Q: A tryptophan on a strand marks this site on the DNA mismatch repair protein MutT from Halobacteriales, and the binder is an 81-residue miniprotein.

The target sequence is: MARRPSPHSEPASERRHGSFRLRDGAKGLVTSASKVLLVRERHADGTPFWTLPGGGVHRHEDAAEGLRRELGEELNCRARVGRPVTEFWYAHDSLDDTVSVYTVFDCSVLSEPDADQREGIFECRWVDPDALPASTLPQVRHVCQQVADLSASTAGDD

The starting binder is: MTPDERIKKLVFKFINQNPQFSLAEALAALKAGKVIIKHGNLEVVKRKSVIEDIADVFGLTYDEVKRVVDLLLAYLKRELQ

Structure prediction before any mutation:
Amino acid sequence: MARRPSPHSEPASERRHGSFRLRDGAKGLVTSASKVLLVRERHADGTPFWTLPGGGVHRHEDAAEGLRRELGEELNCRARVGRPVTEFWYAHDSLDDTVSVYTVFDCSVLSEPDADQREGIFECRWVDPDALPASTLPQVRHVCQQVADLSASTAGDD
Amino acid sequence: MTPDERIKKLVFKFINQNPQFSLAEALAALKAGKVIIKHGNLEVVKRKSVIEDIADVFGLTYDEVKRVVDLLLAYLKRELQ
Repeated sequence: MARRPSPHSEPASERRHGSFRLRDGAKGLVTSASKVLLVRERHADGTPFWTLPGGGVHRHEDAAEGLRRELGEELNCRARVGRPVTEFWYAHDSLDDTVSVYTVFDCSVLSEPDADQREGIFECRWVDPDALPASTLPQVRHVCQQVADLSASTAGDD
Repeated sequence: MTPDERIKKLVFKFINQNPQFSLAEALAALKAGKVIIKHGNLEVVKRKSVIEDIADVFGLTYDEVKRVVDLLLAYLKRELQ
């Protein structure tokens, strides 16, 4: 089962499009000294992958609030959450009619991140966005490329 | 793994390998996969009426859906060989 917010503690923020359920999420593009912070998680089958920190947004919080909460839970870390810079989607176990849509925020840390393995975060690492680990999600590679392309021209586009 | 489960996994893999797809394009590919599984036939999604229906649901043009469907079918044909 892919990582998602706990529906038993807080209701998830979601929408519909056609027959599909779209779950709202937030991810942090956390930068420091030209590096990006990635987290290492595992798919339900145990296969490891690298992604951006963050997760599902609860119905009663906005995306930035949800991201701050997730950074605290996953990384025991306070962060400055900036403006949204892009969005990506992730299909969960294809054809189950559920897709997560993540708002990606520009972020910086206010304290040292420390992966919380009890939250399913096995490692965090500062990486060069031009040399991402091999098992990095293609969506994250795409986000890093999009942001590199946008850095020569600051667009307020969401 | 059943044949339907195999097709589901391949469709999932296909869309996640195309992160440049818009959300609507990703949903169109998922819907196309569901139609293939429902009819047990890869070629059903080439029908003009099927492409038109998917385009209407997700607010895409006919040509946008056709491109996604053509890419999905090429991928599935390679992977199921």

How are changes to the binder judged?

A: Each candidate is compared with the parent, the best design so far. All structures and outcomes here are computed predictions, with no laboratory measurement behind them.

Q: Take N18->L + P19->D, in a binder loop. N18 grazes target W89, while P19 rests against P138, Q139 and H142 on a target helix. What happens?

A: Predicted affinity decreases sharply, and the binder has no reliable placement. Aspartate may be a poor substitute for a proline ring that both stiffens the loop and supplies nonpolar contact, though the change at 18 could share the blame.

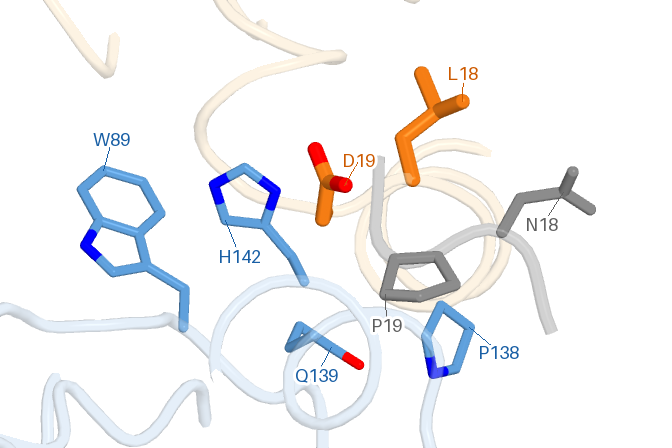
N18->L + P19->D near target W89, P138, Q139 and H142, with old side chains gray, new ones orange and target residues blue. These views use one predicted model apiece and draw its polar contacts as dashes; a bond that most other predictions lack is treated as absent in the text.

Q: What about A26->L + K31->M in the binder's second helix? A26 sits against target W89, and K31 just reaches target F20.

A: The pair is predicted to be very harmful, leaving the bound arrangement uncertain. Leucine plausibly needs more room than there is beside the tryptophan.

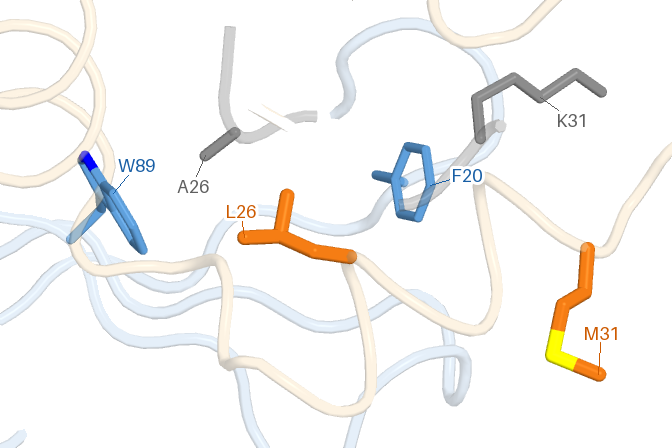
A26->L + K31->M laid onto the parent's pose, beside target F20 and W89.

Q: In the binder's first helix, F12 lies against target A91, H92 and D93. In the following loop, F21 makes a backbone hydrogen bond to target W89. How does F12->L + F21->S fare?

A: It is predicted to weaken binding greatly, and no dependable complex emerges. Serine can still make a backbone bond, so the cause may be lost side-chain support for the loop, altered packing at 12, or both.

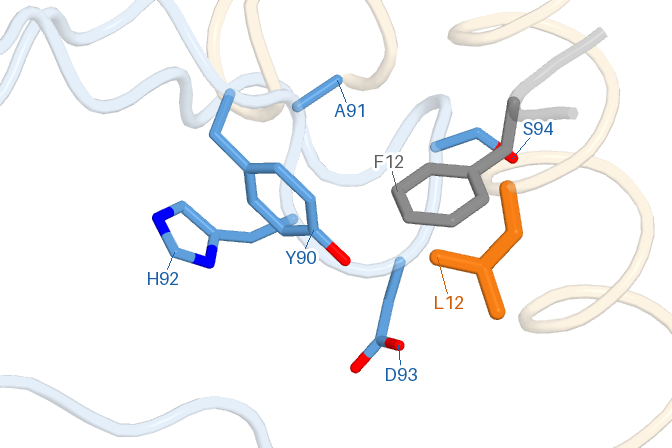
F12->L laid onto the parent's pose, near target A91, H92 and D93.

Q: Binder L30 contacts target F20, and F58, in the binder's fourth helix, meets target H17 and F20. What does L30->F + F58->Q do?

A: The modelled interface deteriorates. F30 reaches target F20, A91 and V99, and Q58 hydrogen-bonds to target H17. Binder N16 and K34 also gain contacts, with target A91 and S19 respectively. These additions perhaps fail to repay the loss of an aromatic ring at 58.

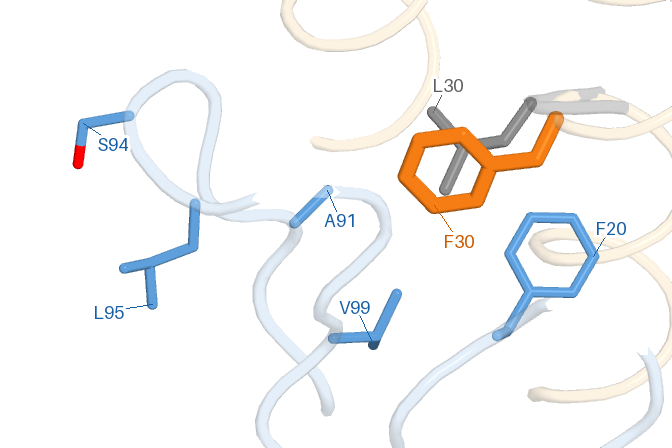
L30->F among target F20, A91 and V99.

Q: And S22->I + A26->L? Binder loop residue S22 only brushes target W89, the ring that A26 rests against.

A: Predicted affinity decreases steeply, with no trustworthy pose. Both candidates carrying leucine at 26 fare badly, which supports the idea of crowding, although neither tests it alone.

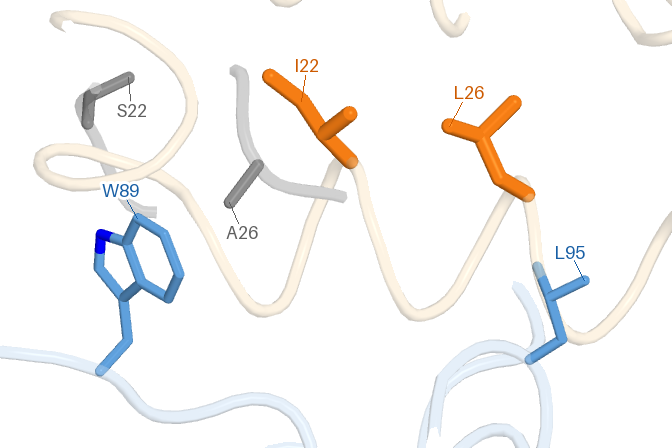
S22->I + A26->L laid onto the parent's pose, with target W89 and L95.

Q: Consider V11->E + F21->V. V11, in the binder's first helix, has no lasting target contact, and F21 has its backbone bond to target W89.

A: This is predicted to diminish binding greatly. V21 keeps the bond, but the binder sits differently, with E11 skimming target P84 and V85. The backbone bond alone seems insufficient; the lost ring may help shape the loop, or the new charge may favor another placement.

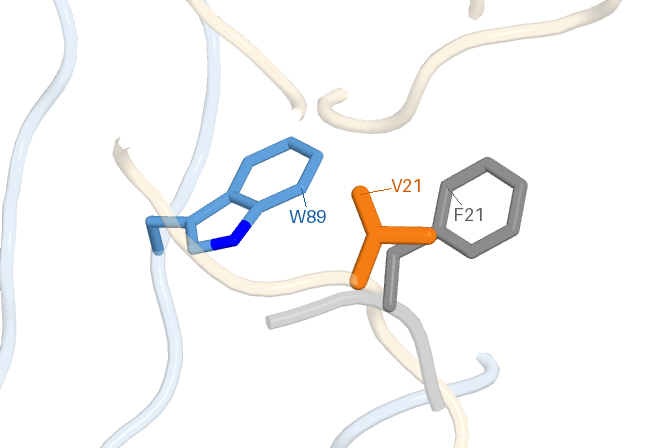
F21->V beside target W89.

Q: In the binder's second helix, L27 nestles among target H17, F20, L22 and V99, while K34 touches target F20 and forms a salt bridge with D97. What comes of L27->W + K34->I?

A: The modelled interface deteriorates badly. Of those target partners, W27 keeps only L22 and I34 only F20. Binder F58 leaves target F20, binder F12 reaches F20 and D97, and binder K8 takes over the salt bridge. Tryptophan may be too bulky for the leucine's place, forcing a rearrangement.

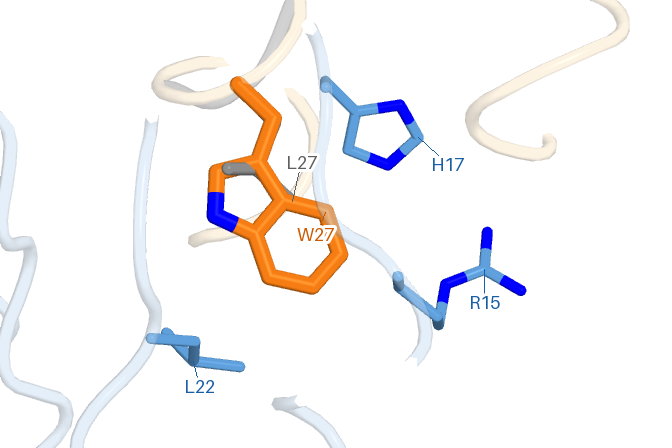
L27->W near target R15, H17 and L22, with the old binder laid onto the new pose.

Q: How about L27->A + V57->D? L27 fills that same patch, and V57, in the binder's fourth helix, lightly touches target H17 and G18.

A: The pair is predicted to be harmful. A27 reaches only target F20, and D57 has no stable partner. Alanine probably underfills the patch, suggesting that a medium-sized hydrophobic side chain suits it.

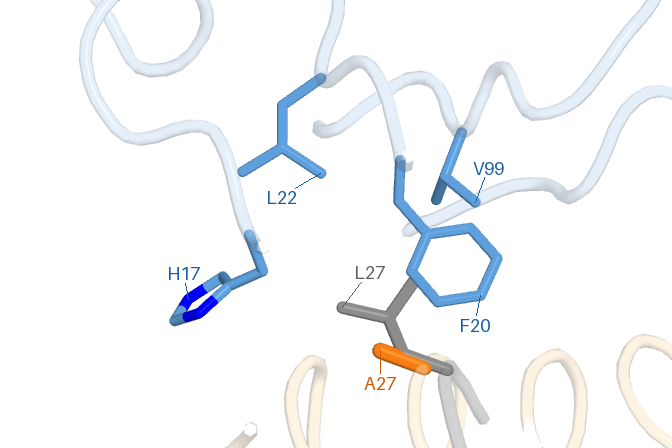
L27->A facing target H17, F20, L22 and V99.

Q: K34->E + F58->V replaces the lysine paired with target D97 and the ring lying against target H17 and F20. What is the result?

A: Predicted affinity decreases. E34 stays against target F20 and hydrogen-bonds to S19, while V58 hardly reaches H17. Binder K8 picks up target D97, and binder N16 and F21 add packing. Reversing a charge near an aspartate and removing the ring could each be costly.

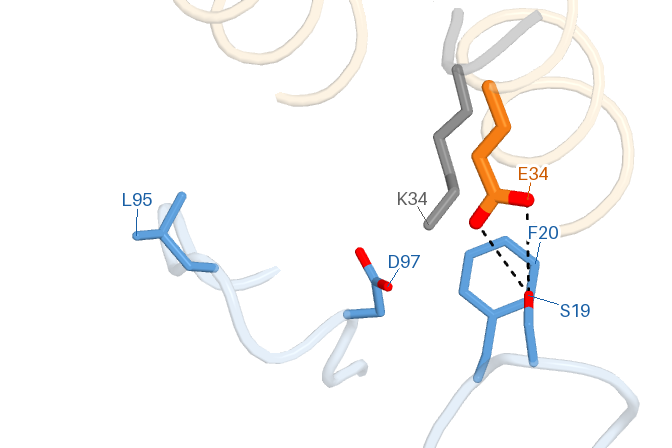
K34->E near target S19, F20 and D97.

Q: What of P19->V + Q20->S in the binder loop? P19 leans on target P138, Q139 and H142, and Q20 grazes H142.

A: Together they are predicted to weaken binding severely, and the binder's position is unresolved. Candidates with charged and nonpolar replacements at 19 both suffer, hinting that proline's shape matters, though each carries a second change.

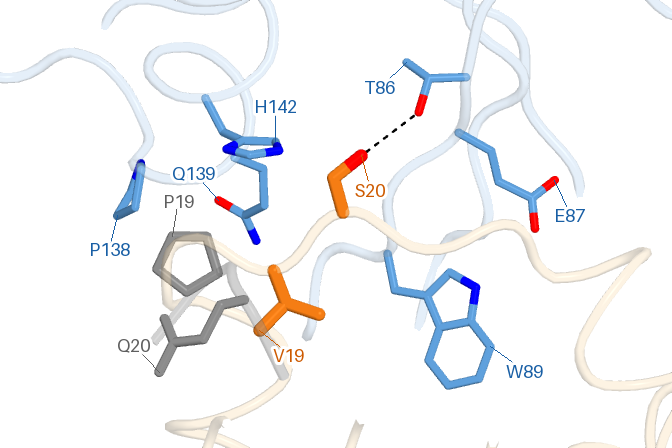
P19->V + Q20->S near target W89, P138, Q139 and H142.

Q: In the binder's first helix, K8 lies along target L95 and K9 brushes target D93. How does K8->F + K9->L turn out?

A: There is a large decrease in predicted affinity. F8 makes only glancing contact with target F20 and S94, as L9 does with D93. This target loop is rich in aspartate, so it likely prefers lysines to greasy side chains.

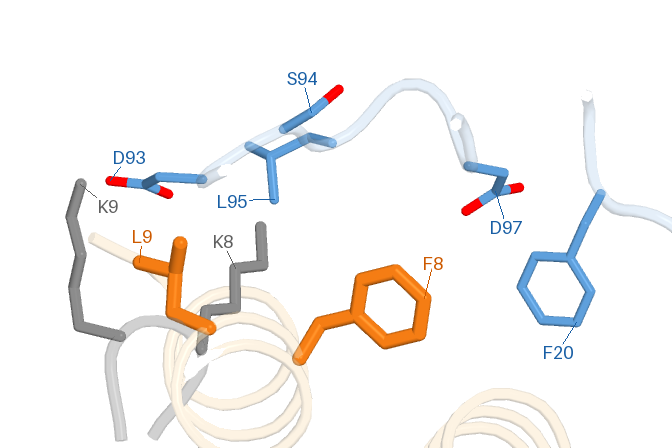
K8->F + K9->L near target F20, D93, S94 and L95.

Q: And N18->Y + F58->Y? Binder N18 skims target W89, and binder F58 rests on target H17 and F20.

A: The modelled interface improves, and this candidate becomes the parent. Y18 still only skims W89, while Y58 keeps both partners and adds target G18. Binder N16 loses its contact with target Y90. Tyrosine's retained ring and longer reach at 58 may explain the gain, but Y18 could also contribute.

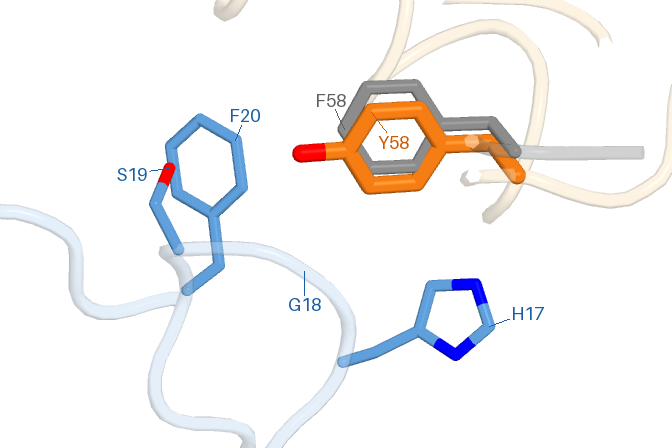
F58->Y against target H17, G18 and F20.

Q: In this parent, binder N16 hydrogen-bonds to target Q139, and Y58 covers target H17, G18 and F20. What follows from N16->S + Y58->K?

A: The combination is predicted to be very harmful, with no credible docking. Serine may be too short for the hydrogen bond, and lysine lacks the flat face that position 58 appears to favor.

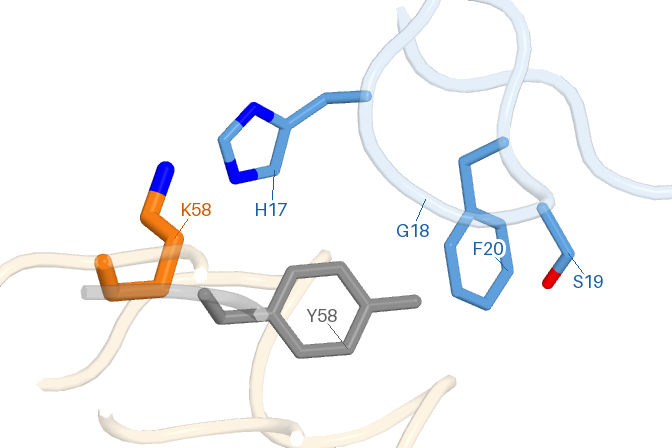
Y58->K laid onto the parent's pose, near target H17, G18 and F20.

Q: Take F12->W + L30->I. Binder F12 contacts target A91, H92 and D93, and binder L30 contacts target F20.

A: This is predicted to diminish binding sharply. W12 holds only A91, while I30 keeps F20. Binder Y58 loses target G18, although binder L23 gains target L22. The larger ring at 12 may fit poorly where the target strand turns into a loop.

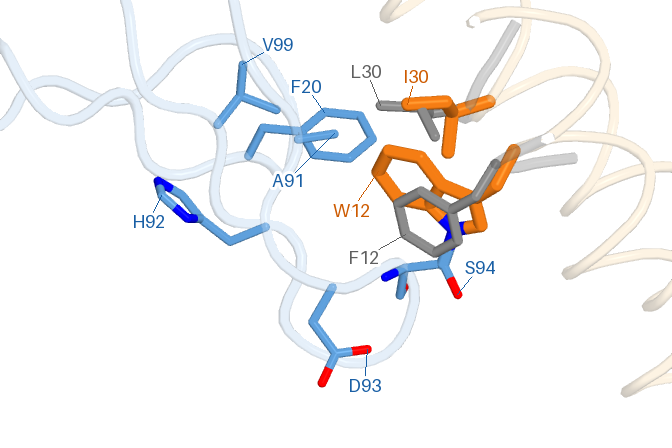
F12->W + L30->I with target F20, A91, H92 and D93.

Q: What about F12->I + I15->A, both in the binder's first helix? F12 has those same partners, and I15 sits against target W89.

A: Predicted affinity increases, and both changes pass into the new parent. I12 keeps target A91, H92 and D93, and A15 still meets W89. Binder N16 now touches target Y90 and hydrogen-bonds to the backbone of A91, while binder K8 forms a salt bridge with target D96. Smaller side chains may let the helix settle closer, though neither change can be credited alone.

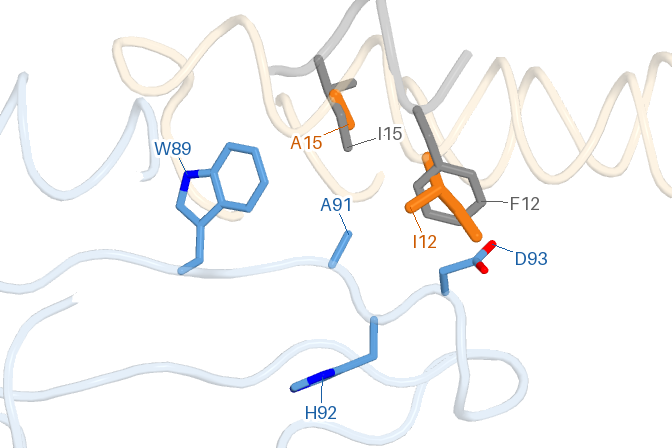
F12->I + I15->A against target W89, A91, H92 and D93.

Q: Binder Q17 just reaches target P138, and A28, in the second helix, has no consistent target contact. Does Q17->S + A28->V matter?

A: It is predicted to be harmless but no real gain, so the parent stays. Neither new side chain steadily engages the target, although binder K34 adds packing against target D97. Both positions seem peripheral.

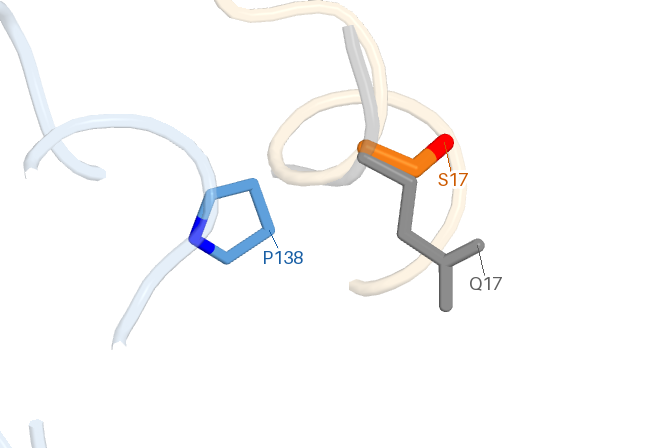
Q17->S near target P138.

Q: How does N16->D + K31->Q do? Binder N16 lies against target Y90 and A91, hydrogen-bonding to the A91 backbone and Q139. Binder K31 now rests on target F20.

A: It is predicted to weaken binding greatly, leaving no reliable pose. Asparagine's amide can donate hydrogen bonds, whereas aspartate cannot and brings a charge into a close-packed spot. That is a plausible cause, though losing K31 may add to it.

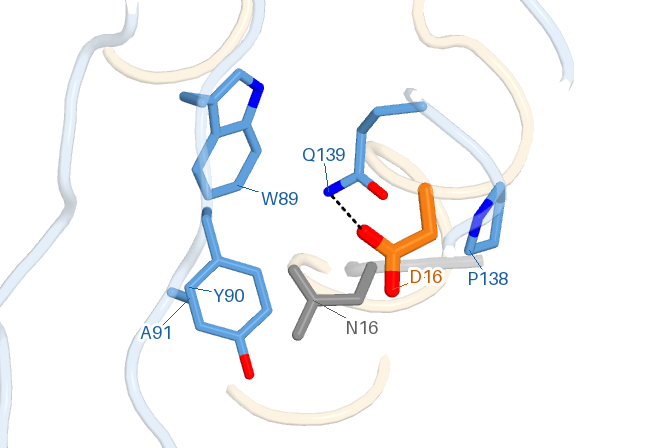
N16->D among target Y90, A91 and Q139.

Q: And A15->I + L23->Y? Binder A15 touches target W89, and L23, in the second helix, touches target W89 and V101.

A: The modelled interface deteriorates severely. Both positions keep their partners, with I15 adding target A91 and Y23 adding target L22. However, binder I12, L30 and K31 lose target H92, A91 and F20 respectively. Extra bulk around the tryptophan may lever neighboring residues away.

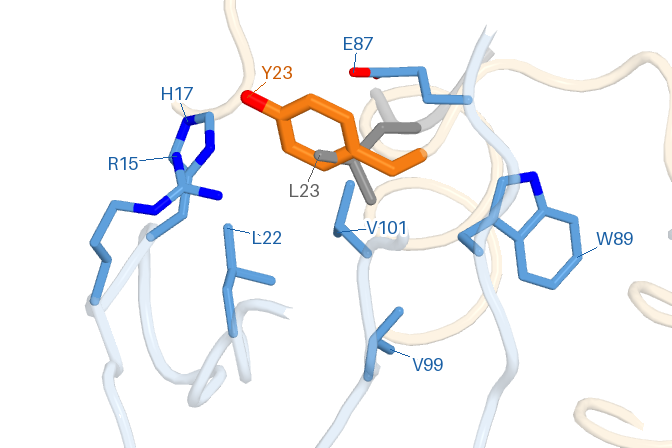
L23->Y near target L22, W89 and V101.

Q: Which design comes out best overall?

A: The one carrying F12->I + I15->A + N18->Y + F58->Y. Its modelled interface improves greatly over the start and is predicted with confidence.

Its sequence is: MTPDERIKKLVIKFANQYPQFSLAEALAALKAGKVIIKHGNLEVVKRKSVIEDIADVYGLTYDEVKRVVDLLLAYLKRELQ

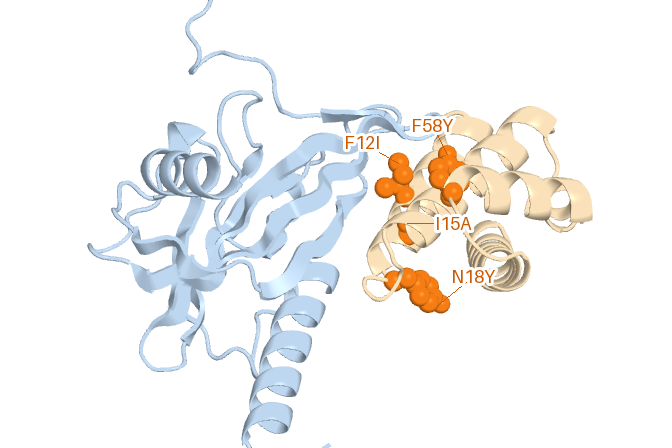
The whole final complex, with the target pale blue, the binder pale orange and side chains that differ from the start as orange spheres.

Q: What does this target want from a binder?

A: Because the changes come in pairs, preferences at single positions are inferences. Around target W89, the predictions favor small side chains at binder 15 and 26, leucine at 23, and phenylalanine at 21 with its backbone bond. They favor proline at 19 against the target helix, asparagine at 16 linking target A91 and Q139, and isoleucine at 12 against target A91 through D93.

Around target F20, they favor leucines at binder 27 and 30 and an aromatic ring at 58, with tyrosine in the best design. Binder lysines at 8, 9 and 34 complement target D96, D93 and D97 respectively.

The predictions argue against crowding target W89, placing tryptophan at binder 12 or 27, shrinking binder L27, or giving up the loop proline, the amide at 16, the ring at 58 or the positive charges facing the target's acidic loop.